Q: Which surface of the histidine-containing phosphotransfer protein from Punica granatum does this 69-residue minibinder cover? These are the two chains.
Target: MKRSSLLQQAAATKQTLFDEGVLDDQFLQLEDIYGDPKSLEELITWSFGESAKNIGTIEQLLERASIDFIEVGKALHKLKGTSASIGAKNVLMKVNEMTEQCKTNTVDGCKASLQGLKNEQNDLKEKLTIYLQMKRQAQPGGAA
Starting binder: SDEALDLVADQILAGLPYFLAKIRELQERIRRGEGDLEELRRELEETKEEMRRFPDEKFEQLREIRRAQ

Folding the sequences together gives this model.
């Protein structure tokens, strides 16, 4: 496949991510800052690991007989910072929705929101990983 | 240990919003033409460089901690 076609495919994939609300303009700022895709990929991969840890923490907290909503809120605050920093728009929206559910101590609402958050985080991870791989392949010598 | 990994992660999480907000502010001032444009552009590039170095240093710390485990 020609390099110019790979560049077109990467651009189209990124546009789809914006159209679907997966990413917002903060992601473009990251791309501008990190001209080297390897450094951007390392930051994004780290963010996926941190989000998984915080989601796992919330999951464990919500399974307890007595729920510590202060600790849930702390983990959600970390997710908010991570998601906002990488431009993960749909994930950030779900974090904010869940934060509101947890402020009212509605257990069923929080558990339902957690499932929605997990779905959006998985969607982000799948789609953004594909885009970053396409971007990497579109670079000069990018077949590696 | 896991505590050391968590500490480094917290440092990254605190630093990213700081650098991104500063970059956004500098870009907005440049867009509006507010102040010394040459100085603002130099400060913007310096801030971007700091942001690039900051996570790289922290990621190296994470790699060292993992190697010790």

A: In the model, the binder lays two helices across a mostly helical face of the target. At the middle of that face is a greasy patch of target residues Leu43, Trp46 and Ile33, with Tyr34 in a loop beside it. Charged residues surround the patch: Lys53 and Lys78 on one side, Asp32, Glu42 and Glu50 elsewhere. Binder helix 1 supplies Ile12, Leu13, Leu16, Leu20 and Ile23 for packing, and Asp6 and Asp10 for the lysines. Helix 2 adds Phe59 over Glu42, Leu43 and Trp46, along with Lys48, Met51, Arg52 and Arg63. All of this, structures and binding outcomes alike, comes out of a computer model; none of it has been measured in a laboratory.

Q: Start with I23V in helix 1. What happens to binding in this mutant?

A: Ile23 packs on target Ile33. Predicted binding stays about where it is, so the starting design remains the running best. Val23 still packs on Ile33, and binder Lys48 now leans on it too. Valine is only slightly smaller and just as greasy, which probably explains the small effect.

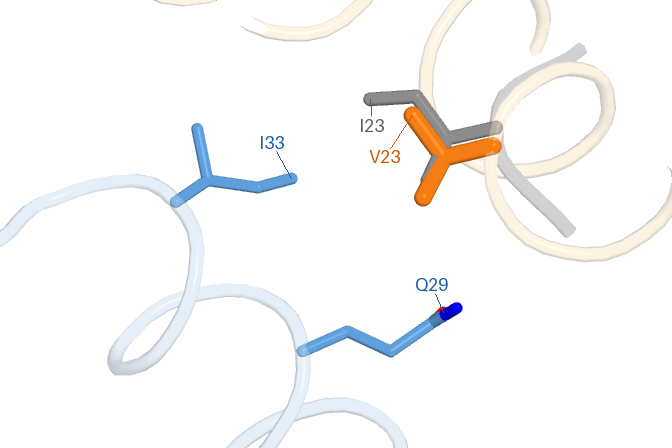
Close-up of I23V, with the old side chain in gray, the new one in orange and target residues Gln29 and Ile33 in blue. Dashes in these pictures mark polar contacts in a single prediction; a bond that most other predictions lack is treated as absent in the text.

Q: Next is L16M, also in helix 1. Does it weaken the interaction between binder and target?

A: Leu16 sits against target Leu43 and Ser85. Yes, the mutant is predicted to bind far more weakly, and the starting design stays the running best. The model cannot place Met16 with any certainty. Methionine is also greasy, so lost oiliness is not the answer; its longer, more flexible chain may suit this spot less well.

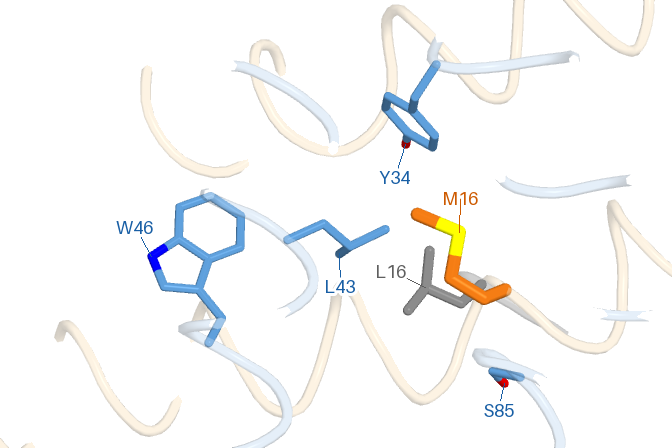
Close-up of L16M, with target residues Tyr34, Leu43, Trp46 and Ser85.

Q: Tell me whether R24L affects how the binder binds the target.

A: Arg24, in helix 1, hydrogen-bonds to target Gln26 and Gln29. The mutation does seem to matter: binding is predicted to weaken greatly, and the starting design is kept. Leu24 only grazes Gln29, and the whole binder shifts in the model. Leucine cannot hydrogen-bond through its side chain, so the loss of those polar contacts is a likely contributor.

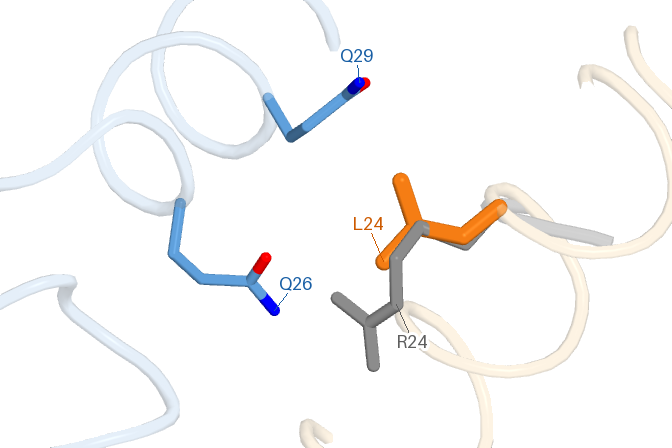
Close-up of R24L, with target residues Gln26 and Gln29.

Q: Does D6E improve the predicted affinity of this binder for the target?

A: Asp6, near the start of helix 1, forms a salt bridge with target Lys53. No, the computed affinity is steady, and the starting design remains the running best. Glu6 keeps the bridge to Lys53 and adds one to Lys78. The negative charge is preserved, which probably matters more here than the extra length.

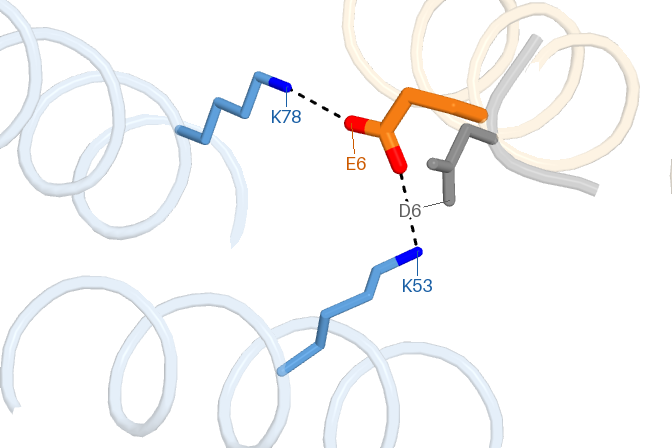
Close-up of D6E, with target residues Lys53 and Lys78.

Q: Back to position 16, this time with L16E. How does that alter the way the binder recognises the target?

A: The residue being replaced is again Leu16, packed on target Leu43 and Ser85. Recognition is predicted to become far worse, so the starting design carries on. Glu16 has no reliable placement in the model. A likely reason is that a charged side chain is poorly suited to a spot beside greasy Leu43.

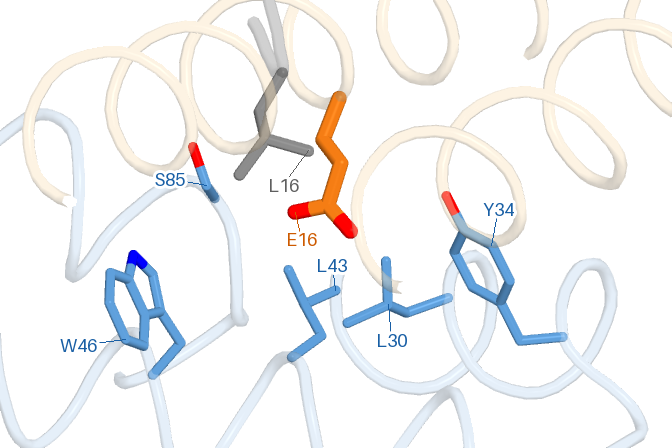
Close-up of L16E, with target residues Leu30, Tyr34, Leu43, Trp46 and Ser85.

Q: Pick the right word for the I12F mutant's binding: stronger or weaker?

A: Ile12, in helix 1, packs on target Trp46. Weaker, and by a large margin, according to the prediction; the starting design stays the running best. Yet Phe12 touches both Trp46 and Leu43, and binder Pro55 newly packs on Tyr34. The contact list therefore doesn't explain the loss, though the bulk of the ring may be hard to accommodate.

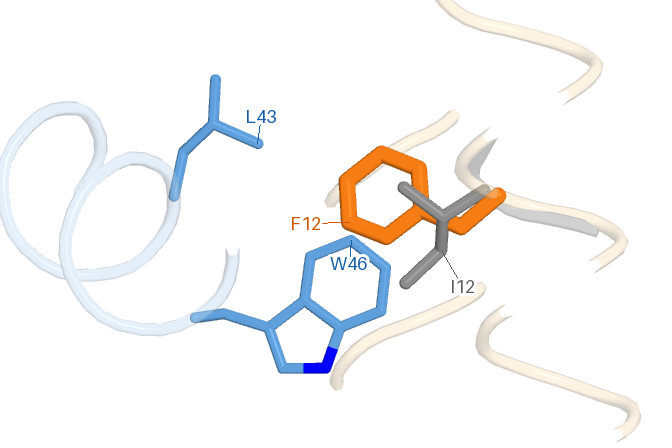
Close-up of I12F, with target residues Leu43 and Trp46.

Q: What happens to binding with a ring at position 16 instead, in L16F?

A: Leu16 starts from the same contacts, Leu43 and Ser85 on the target. Binding likely goes down, and steeply, so the starting design is retained. Phe16 keeps Leu43 and reaches Tyr34 but gives up Ser85, while binder Pro55 also packs on Tyr34. The larger aromatic side chain probably fits this place less well than leucine.

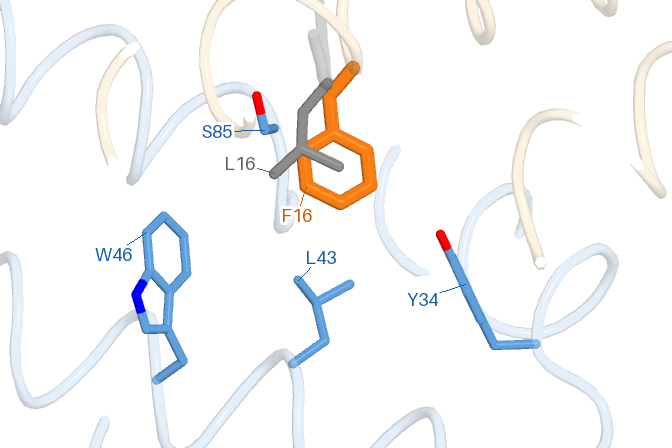
Close-up of L16F, with target residues Tyr34, Leu43, Trp46 and Ser85.

Q: Now a double mutant, R29M+E38A. Does it weaken the interaction?

A: Neither Arg29 in helix 1 nor Glu38 in helix 2 has a steady contact with the target. No, the predicted interaction is essentially unaffected, and the starting design is still the running best. Met29 and Ala38 don't touch the target steadily either, although binder Leu20 now packs on target Leu30. Both positions lie away from the contacts, which fits the small effect.

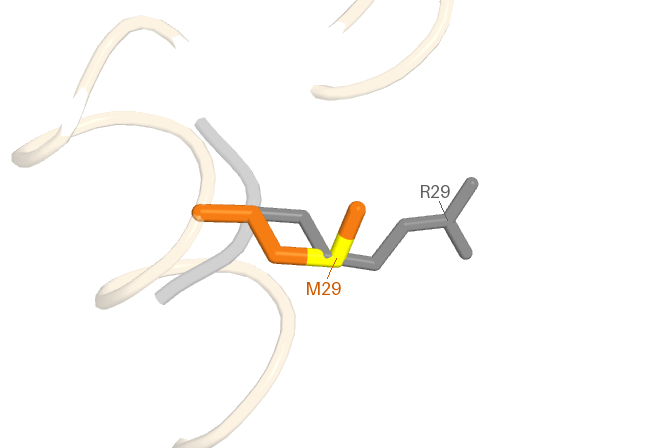
Close-up of R29M, with no target residue near enough to be drawn.

Q: Tell me whether L20V+K48M affects how the binder binds.

A: Leu20, in helix 1, packs on target Gln26 and Ser85; Lys48, in helix 2, forms a salt bridge with Asp32. It seems to: the model expects much weaker binding, and the starting design is kept. Neither Val20 nor Met48 gets a dependable position. Methionine has no charge to offer Asp32, which may be part of the cause, but the pair cannot be separated.

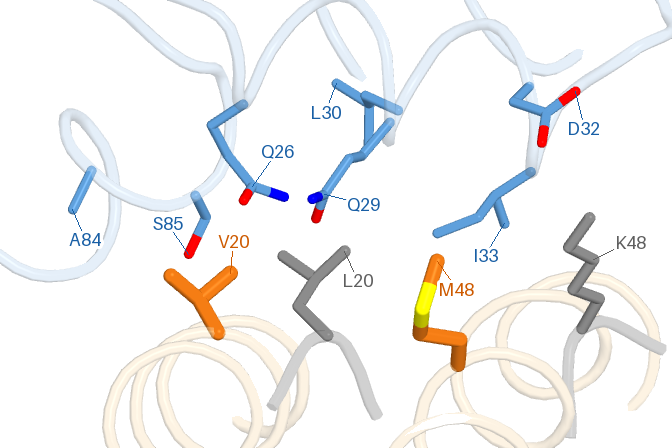
Close-up of L20V and K48M, with target residues Gln26, Gln29, Leu30, Asp32, Ile33, Ala84 and Ser85.

Q: Does A9D improve the predicted affinity?

A: Ala9, in helix 1, makes only slight contact with target Trp46 and Glu50. Yes, the computed affinity improves by a wide margin, and A9D becomes the running best. Asp9 hydrogen-bonds to Trp46 and forms a salt bridge with Lys53, though its charge also sits close to that of Glu50. The attraction to Lys53 and the new hydrogen bond probably outweigh that repulsion.

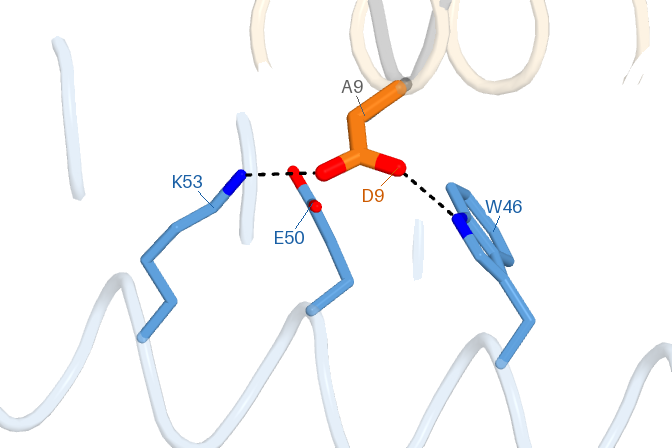
Close-up of A9D, with target residues Trp46, Glu50 and Lys53.

Q: On that new background, how does R52H alter the way the binder recognises the target?

A: Arg52, in helix 2, hydrogen-bonds to the backbone of target Ile33 and packs on Ile33 and Tyr34. Recognition is predicted to be far worse, so the A9D design stays the running best. His52 has no firm placement. Histidine is shorter than arginine, and may not cover the same ground.

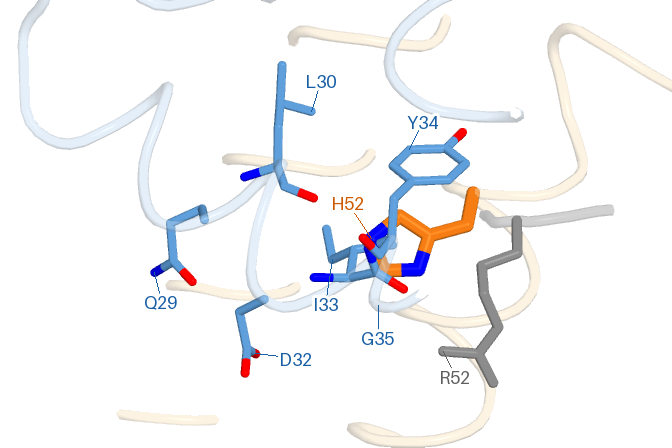
Close-up of R52H, laid onto the earlier design's pose, with target residues Gln29, Leu30, Asp32, Ile33, Tyr34 and Gly35.

Q: Stronger or weaker: which word suits the K22R+P55V mutant?

A: Lys22, in helix 1, has no steady target contact, and Pro55, in helix 2, just brushes Tyr34. Stronger, by a clear step in the prediction, and this double mutant on top of A9D becomes the running best. Arg22 still touches nothing steadily, and Val55 only skims Tyr34 and Leu43. Lys48 gains packing on Ile33, but Met51 loses its backbone hydrogen bond to Tyr34 and its packing there, and Arg52 no longer packs on Ile33. These contacts don't account for the gain, nor can it be assigned to either mutation.

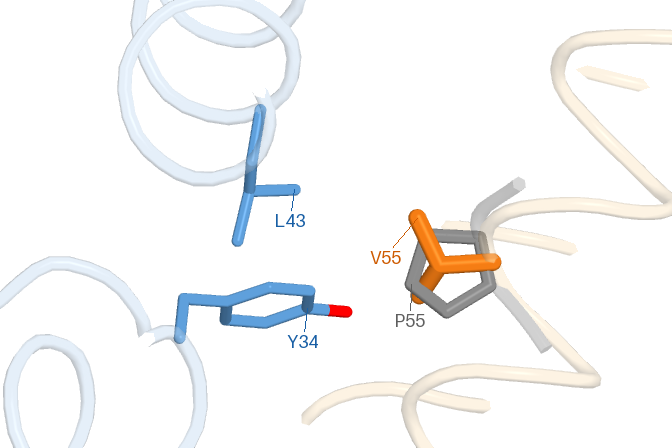
Close-up of P55V, with target residues Tyr34 and Leu43.

Q: What happens to binding when R52L is made in this design?

A: Arg52 now hydrogen-bonds to the backbone of Ile33 and packs on Tyr34. Binding likely stays put, and the running best is unchanged. Leu52 packs on both Ile33 and Tyr34, Leu20 gains Leu30 and Met51 regains Tyr34, while Leu16 loses its packing on Leu43 and Trp46. Greasy contact probably makes up for the missing hydrogen bond.

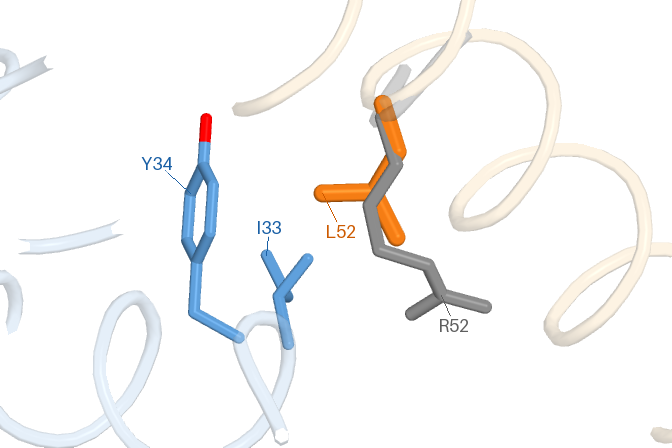
Close-up of R52L, with target residues Ile33 and Tyr34.

Q: Does R24L+F59M weaken the interaction?

A: In the running best, Arg24 hydrogen-bonds to Gln26, and Phe59, in helix 2, packs on Glu42, Leu43 and Trp46. No, the prediction shows essentially no change, so the running best stands. Leu24 merely grazes Gln29, Met59 keeps all three of Phe59's contacts, and Val55 now packs on Tyr34. Methionine is large and greasy too, which may be why it can stand in for the ring.

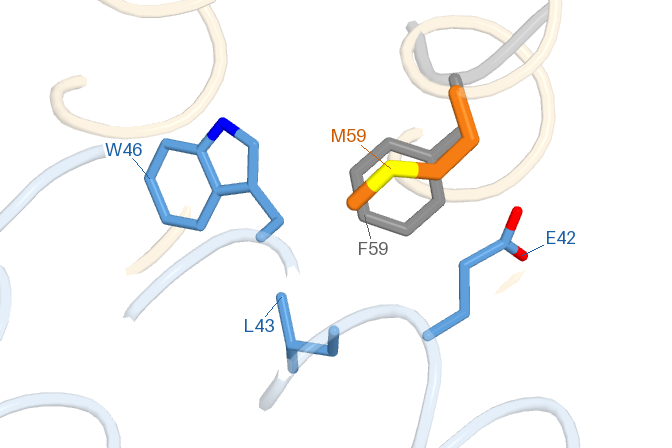
Close-up of F59M, with target residues Glu42, Leu43 and Trp46.

Q: Tell me whether D9L+L62I affects binding.

A: Asp9 holds its hydrogen bond to Trp46 and its salt bridge to Lys53, close to Glu50; Leu62, in helix 2, lightly touches Trp46. It seems to: binding is predicted to weaken greatly, and the running best is kept. Leu9 has only faint contact with Trp46, Glu50 and Lys53, and Ile62 has none that lasts. Losing the charge that pairs with Lys53 is a likely factor, though the two mutations were not tested apart.

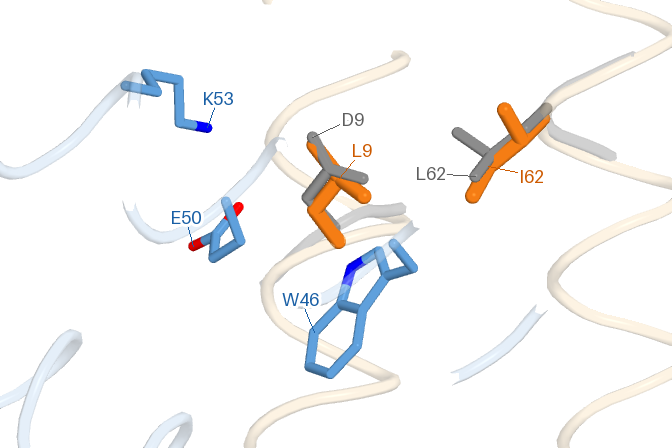
Close-up of D9L and L62I, with target residues Trp46, Glu50 and Lys53.

Q: Does I12V improve the predicted affinity?

A: Ile12 packs on Trp46, as it did at the start. No, the computed affinity is steady, and the running best is not replaced. Val12 still packs on Trp46, probably because it is nearly the same size and equally greasy.

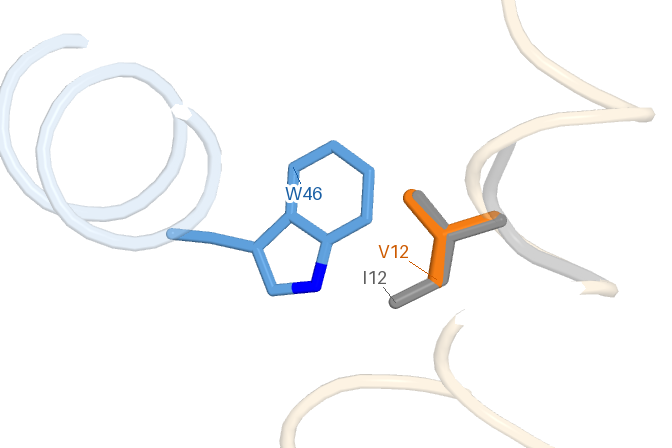
Close-up of I12V, with target residue Trp46.

Q: Which design finishes as the overall best?

A: The one carrying A9D+K22R+P55V, predicted to bind far better than the start.
Final binder: SDEALDLVDDQILAGLPYFLARIRELQERIRRGEGDLEELRRELEETKEEMRRFVDEKFEQLREIRRAQ

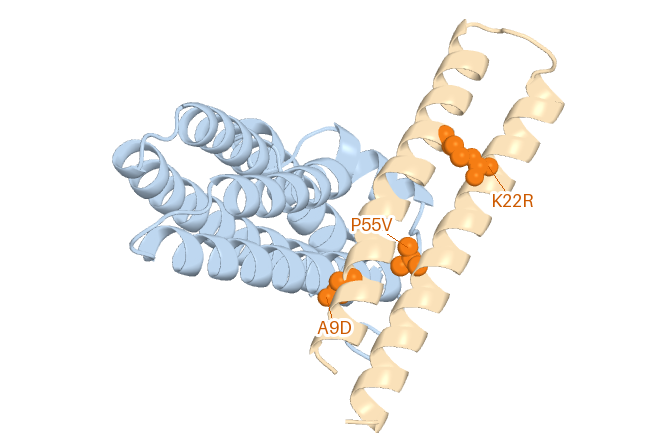
The whole final complex, target in pale blue and binder in pale orange, with the side chains that differ from the start as orange spheres.

Q: What does this target want from a binder?

A: The predictions favor a greasy strip flanked by well-matched charges. Position 16 is the strictest: leucine is favored, while methionine, phenylalanine and glutamate all cost heavily. Position 12, against Trp46, accepts isoleucine or valine but not phenylalanine, and position 23, near Ile33, also takes either isoleucine or valine. Position 59 wants a large greasy side chain; methionine held up there, though only tested alongside R24L.

Around that strip, acids suit the lysines. Position 6 works with aspartate or glutamate facing Lys53, and aspartate at position 9 gives the clearest single gain. Asp10 to Lys78 and Arg63 to Glu42 look sensible by charge but were never varied. At position 52, arginine or leucine serves and histidine does not. Arg24 is less settled: its loss hurts badly in the starting design, yet is tolerated in the later one together with F59M. Leu20 and Lys48 are best left alone, since changing both was costly and the blame is unassigned.

What to avoid, then, is a charge or a ring at position 16, a ring at position 12, and a greasy residue in place of the acid at position 9, with the caution that this last was seen only together with L62I.